User: The target is amicyanin, with this sequence: MSISDFKFNPATLTVPVGTTVTWTNKDGEPHIIAAKDGSFHSPGMDTNATYSFTFTTAGSYDYICSIHPFMTGTVVVTK

The starting minibinder is: SSPYNMSDAEFKRVLRPRLKDEFAEYGVARYMALLASGDEAKLEEYVQARLERHAPLYRAWARSQQ

Computed backbone of the complex, before any changes:
């Protein structure tokens, strides 16, 4: 996945349980990956920083950038 | 009254400390390095550039949340 122009790309990603998802910040702005339910939270990500999280439980995980709360994304984890 | 009815200059003034608090809370590396350097002029220049790009998007989002 990538972060650019104040957007998560893709906005919705579907992966099976056990998948490690990696975000790369391609934006010139700092960003954060923060799950709305609190299950994952990155540190501040400068340009070209990466953050990874392994999804071990099926479900739908909505997340935002805490710095830019208008930036939203979803990871759908399937069994 | 709502901060989202202010002038653009007032909105940026209100948003600026919030951005600085977020950058510090989440350890944004360039912000933290500028803080550590003690170069206040460069720190404020960095924050201002982020504010100029951030504010119109955040203001539009905030108005959509009524």
């Amino acid at each position: 996945m990538s972060i650019s122009d104040f957007k998560f790309n893709p906005a919705t990603l579907t992966v099976p349980v056990g998948t490690t998802v990696t975000w790369t910040n391609k934006d010139g702005e700092p960003h954060i990956i923060a799950a709305k339910d609190g299950s994952f939270h990155s540190p501040g990500m400068d340009t070209n920083a990466t953050y990874s999280f392994t999804f071990t439980t099926a479900g739908s995980y909505d997340y935002i950038c805490s710095i830019h709360p208008f930036m939203t994304g979803t990871v759908v984890v399937t069994k | 009254s709502s901060p989202y009815n202010m002038s653009d200059a007032e909105f940026k003034r209100v948003l600026r400390p919030r951005l600085k608090d977020e950058f510090a809370e989440y350890g944004v590396a360039r912000y933290m390095a500028l803080l550590a350097s003690g170069d206040e002029a460069k720190l404020e220049e960095y924050v201002q550039a982020r504010l100029e790009r951030h504010a119109p998007l955040y203001r539009a989002w905030a108005r959509s949340q009524q």

Expert: Every structure and binding effect here is a model's prediction, presumably a reasonable guess but not a measurement.

User: What do the binder mutations Y26I, A29K and R53G do?

Expert: Their predicted effect is negative, so the starting design remains the baseline. They alter one position in each of the three helices, but neither design docks reliably, so contacts cannot explain the difference.

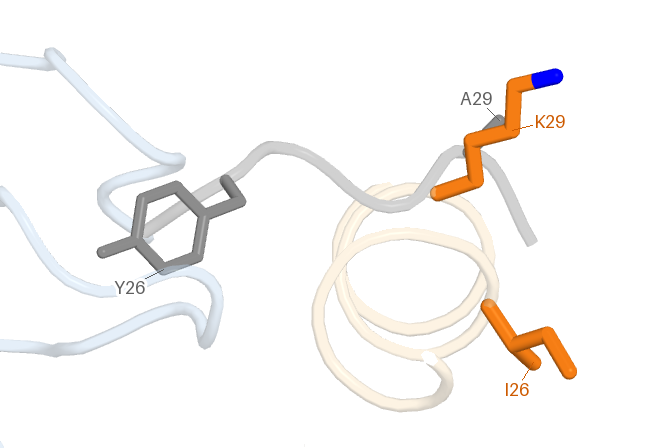
Y26I and A29K, with the old binder overlaid on the new pose, old side chains gray and new ones orange; target residues, otherwise blue, are too distant to appear. The close-ups each come from a single predicted structure, whose polar contacts are dashed; the text follows the consensus of the predictions, so the two can differ.

User: What about E22Q, L57M and Y58F?

Expert: The modelled interface improves, and this variant becomes the baseline. The binder now adopts a credible pose. On helix 1, Q22 hydrogen-bonds to the backbone of target S66. On helix 3, M57 lies against target F6 and F70, and F58 against target H68 and P69. Shedding a charge and a hydroxyl may suit this largely nonpolar patch, though no single mutation can be credited.

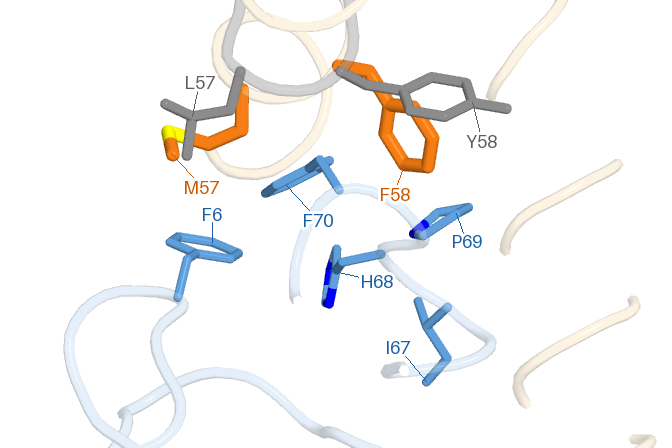
Y58F and L57M beside target F6, H68, P69 and F70.

User: How does V28W fare?

Expert: Predicted affinity falls. V28, in the loop between the binder's first two helices, rests on target P30. With tryptophan there, the binder's placement becomes uncertain, perhaps because the large ring is hard to accommodate. Valine stays.

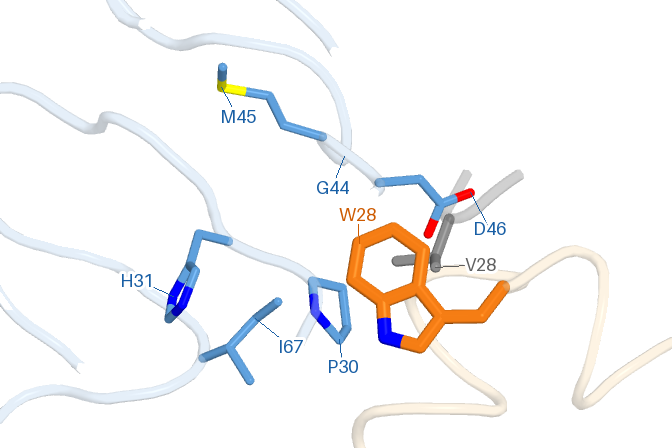
V28W near target P30, G44, M45 and D46.

User: And F23V, R53M and F58G together?

Expert: They are expected to reduce affinity greatly and are dropped. In the baseline, F23 touches target P30 and I67, R53 touches target F6 and E29, and F58 covers target H68 and P69. The variant has no dependable pose. Removing two rings and a charge plausibly strips support from both contacting helices.

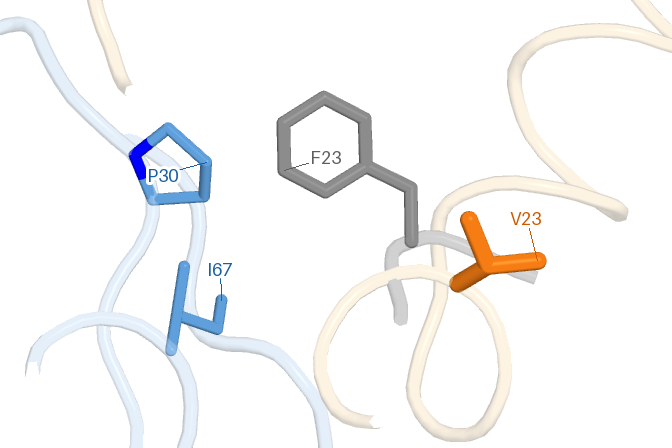
F23V overlaid on the earlier pose, beside target P30 and I67.

User: What happens with F23L and H54A?

Expert: Predicted affinity rises sharply, and both are carried forward. L23 only grazes target P30, where phenylalanine met both P30 and I67. On helix 3, H54 hydrogen-bonds to target E29 and H68, whereas A54 sits against target F6. Elsewhere, binder Q22 loses its bond to target S66, but the backbone of binder A29 gains one to target D46, and binder R50 reaches target P30. The smaller side chains may let the binder settle differently, although their contributions cannot be separated.

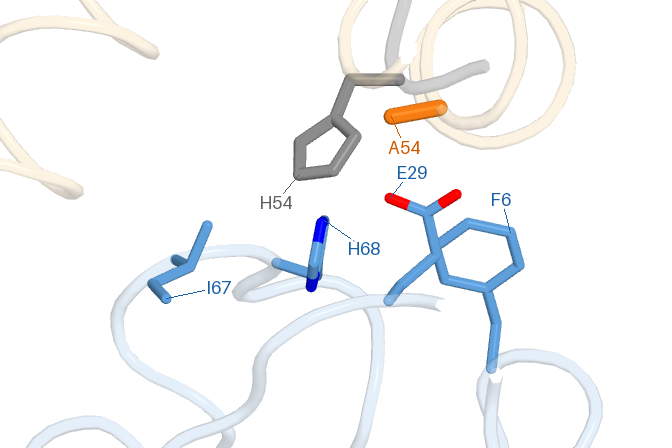
H54A among target F6, E29, I67 and H68.

User: What do R53H and A54R do?

Expert: The modelled interface deteriorates badly, so neither is kept. Binder R53 leans on target F6 and forms salt bridges with target D27 and E29, while A54 fits against the same phenylalanine. After the mutations, docking is unreliable. Histidine is shorter and mostly neutral, so it probably cannot replace those bridges, and arginine at 54 may crowd a tight space.

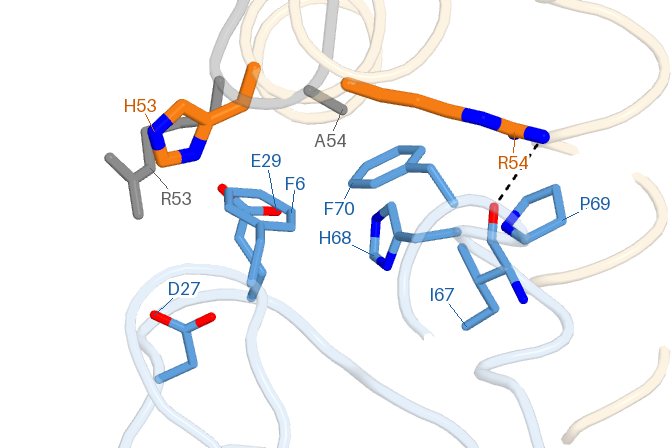
R53H and A54R near target F6, D27, E29 and H68.

User: How about R50G?

Expert: The predicted effect is strongly negative, and the baseline holds. From helix 3, R50 lies along target E29 and P30 and pairs with the glutamate's charge. Glycine hardly reaches E29. Losing both the packing and the salt bridge is the likely cause, and glycine may also loosen the helix.

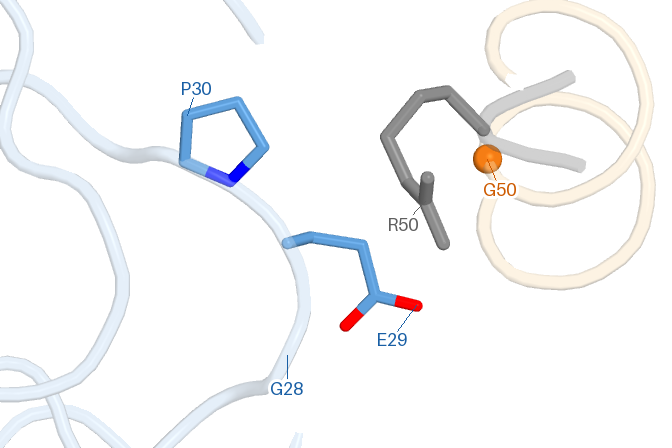
R50G opposite target G28, E29 and P30.

User: And Q22W with R50Q?

Expert: Predicted affinity falls steeply, so both are discarded. W22 touches target I67, just as Q22 does. Q50 still meets target E29, but without the salt bridge or the contact with target P30. That echoes R50G and suggests the charge matters, though the tryptophan may share responsibility.

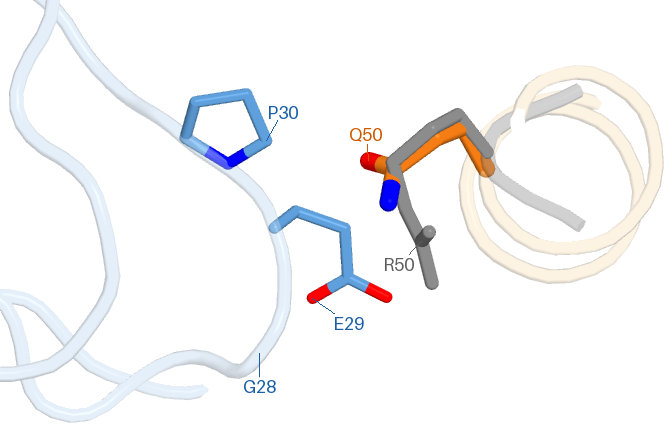
R50Q beside target G28, E29 and P30.

User: What does R18L do?

Expert: Predicted affinity is essentially unchanged, and the baseline keeps arginine. On helix 1, R18 hydrogen-bonds to the backbone of target S66 and I67 and rests on target P69. Leucine makes no lasting contact. However, binder Q22 regains its bond to the target S66 backbone, and binder R53 gains a salt bridge with target D5, which may offset the loss.

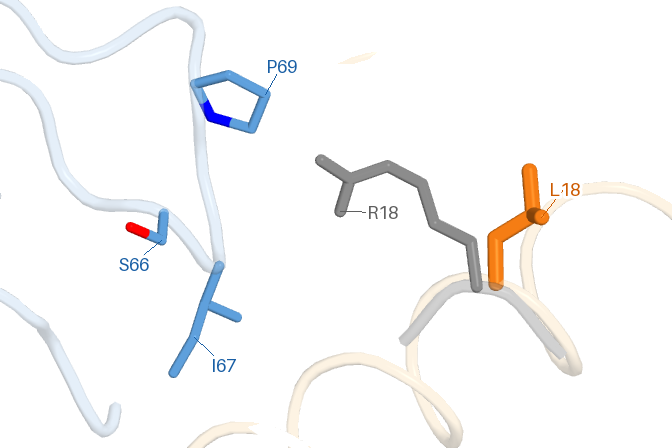
R18L near target S66, I67 and P69.

User: What is the effect of V28F?

Expert: It is expected to reduce affinity and is not adopted. Valine touches only target P30, while phenylalanine also reaches I32, G44, M45, D46 and I67, and binder L23 closes onto that proline. Yet the backbone-to-backbone hydrogen bond between binder Y26 and target G44 disappears. The ring may wedge the main chains apart, costing more than the added packing returns.

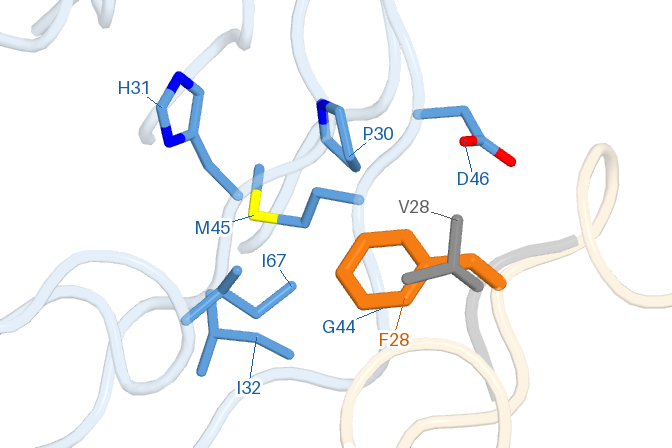
V28F among target P30, I32, G44, M45, D46 and I67.

User: What about A29D, R30T and R50V?

Expert: The modelled interface deteriorates severely, leaving the baseline as it is. On helix 2, binder A29 and R30 hydrogen-bond through their backbones to target D46, while binder R50 pairs with target E29. The variant cannot be placed with confidence. An aspartate near target D46 could be repelled, and valine cannot form a salt bridge, so several causes are plausible.

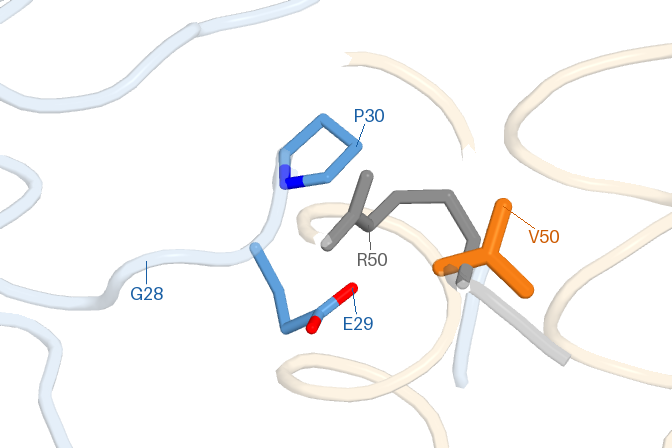
R50V overlaid on the earlier pose, with target G28, E29 and P30.

User: How does R53F turn out?

Expert: Predicted affinity falls a long way, so R53 stays. Phenylalanine still touches target E29, but loses the salt bridges to target D27 and E29 and the contact with target F6. This acidic patch appears to want a positive partner, which a neutral ring cannot supply.

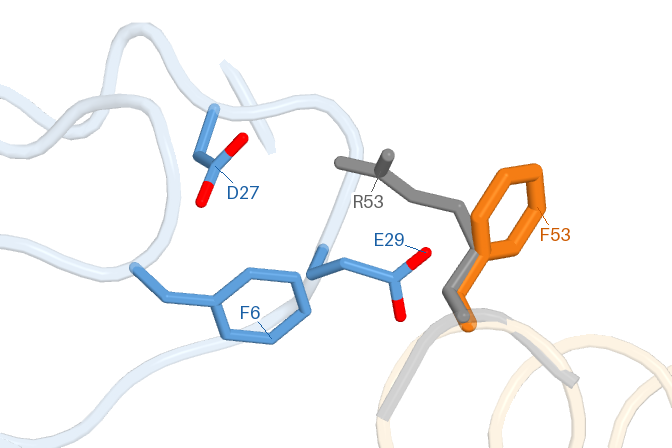
R53F facing target F6, D27 and E29.

User: And R50K?

Expert: The predicted effect is negative, and arginine is retained. Lysine preserves the salt bridge to target E29 and the packing against target P30, and adds a hydrogen bond to the target G28 backbone. Only the packing along E29 goes, so the contacts explain little. Arginine's broad, flat end may simply fit better.

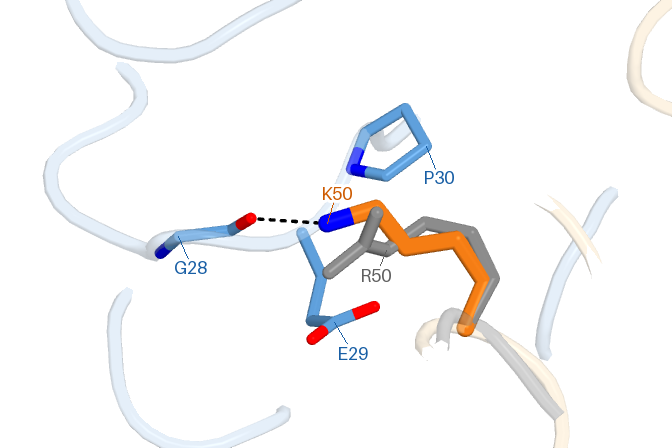
R50K alongside target G28, E29 and P30.

User: What comes of V28R and W61Y?

Expert: The pair is expected to reduce affinity and is set aside. R28 gives up valine's contact with target P30 and finds no stable partner. On helix 3, W61 spans target P69 and F70, but tyrosine reaches only F70. Binder Y26 gains a contact with target I67 yet loses its backbone bond to target G44, and binder A29 and R30 lose theirs to target D46. Bulk at 28 may again disturb the loop, though this variant does not isolate it.

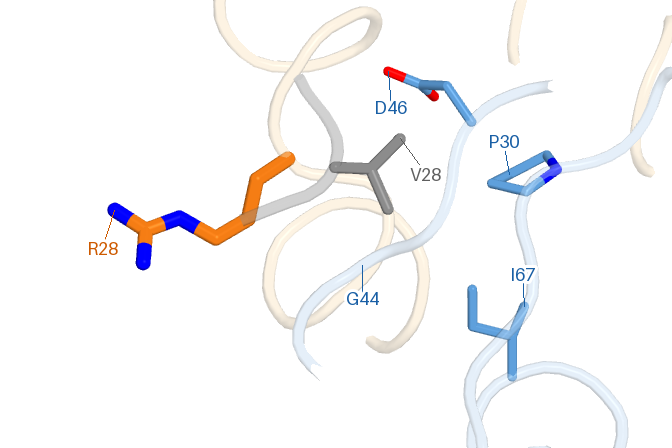
V28R near target P30, G44, D46 and I67.

User: What does Y26I do alone?

Expert: The modelled interface deteriorates, so tyrosine remains. At the end of helix 1, Y26 nestles against target I32, H41 and S66 while its backbone bonds to target G44. Isoleucine touches target I32 and I67 and lacks that bond, and binder Q22 slips off I67. A shorter, branched side chain seems less able to hold this segment in place.

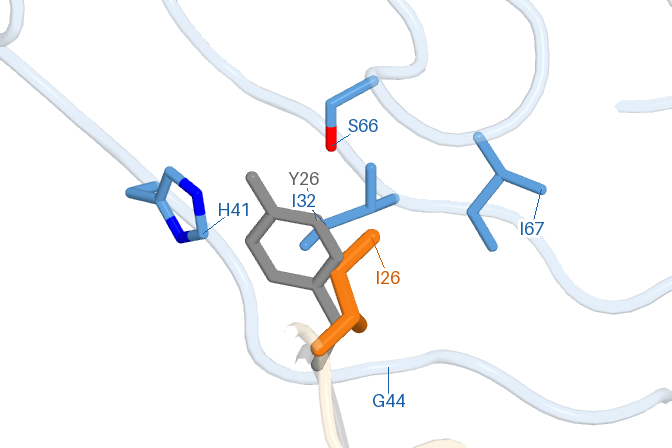
Y26I among target I32, H41, G44, S66 and I67.

User: How about V28A?

Expert: It is expected to enhance affinity greatly, and it joins the baseline. Alanine sits against target G44 instead of P30. On helix 1, L15 now meets target I67 and H68, and L19 also meets I67. Binder Q22, Y26 and M57 lose packing against target I67, S66 and F70, respectively. Since every variant with a larger residue at 28 fares worse, a small one probably lets the loop and helix seat more snugly.

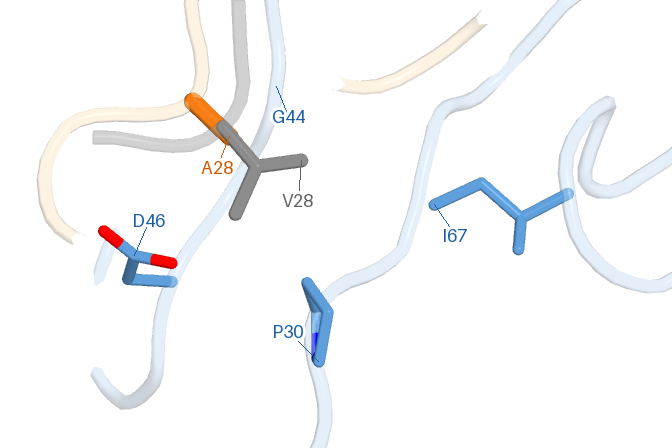
V28A beside target P30, G44, D46 and I67.

User: And R18P, L23N and Y46F?

Expert: Their predicted effect is heavily negative, and none is kept. In the baseline, R18 bonds to the target S66 backbone and touches target P69, L23 lies against target P30 and I67, and Y46 merely brushes target P30 and D46. The variant finds no convincing pose. Proline may distort helix 1, and asparagine puts a polar group on a nonpolar surface, but the individual effects are unresolved.

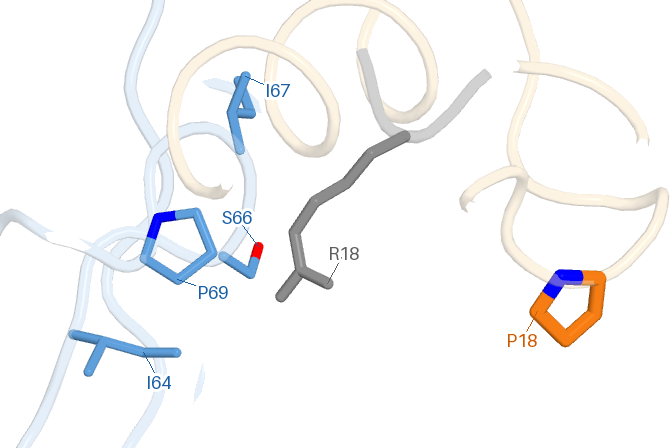
R18P overlaid on the earlier pose, near target I64, S66, I67 and P69.

User: Which design is best overall?

Expert: The one carrying E22Q, F23L, V28A, H54A, L57M and Y58F: SSPYNMSDAEFKRVLRPRLKDQLAEYGAARYMALLASGDEAKLEEYVQARLERAAPMFRAWARSQQ

Its interface is confidently modelled, and its predicted affinity is far above that of the starting design.

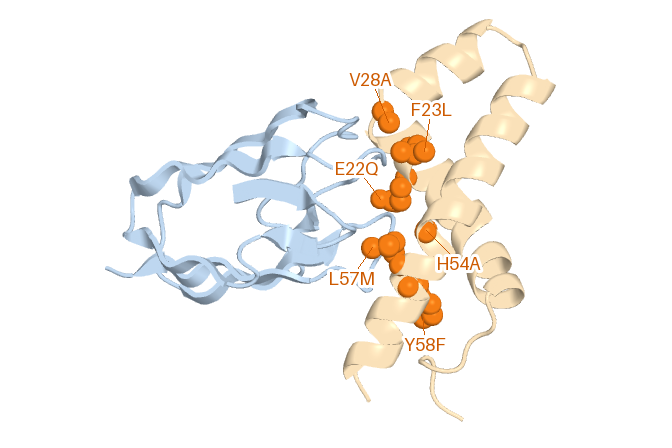
The final complex, with the target pale blue, the binder pale orange and the side chains that differ from the start as orange spheres.

User: What does this target want from a binder?

Expert: The predictions favor nonpolar cover for the target's exposed loops. Binder L15, L19 and L23 gather around target I67, A54 and M57 meet target F6, and aromatic F58 and W61 meet target F70. Beside this patch, they favor arginines at binder positions 50 and 53, both paired with target E29. Even lysine falls short at 50.

They also favor a close backbone fit, with binder Y26 bonded to target G44 and binder A29 and R30 to target D46. Tyrosine suits 26, where it packs against target I32, H41 and P43, and alanine suits 28. Alanine appears to suit 54 too, though that position only changes alongside others. Binder R18 and Q22 hydrogen-bond to target S66, but R18 looks replaceable.

The predictions argue against bulk at 28 and against losing the positive charge at 50 or 53. Less certainly, they discourage a large residue at 54, an acid near target D46, and glycine or proline within the contacting helices.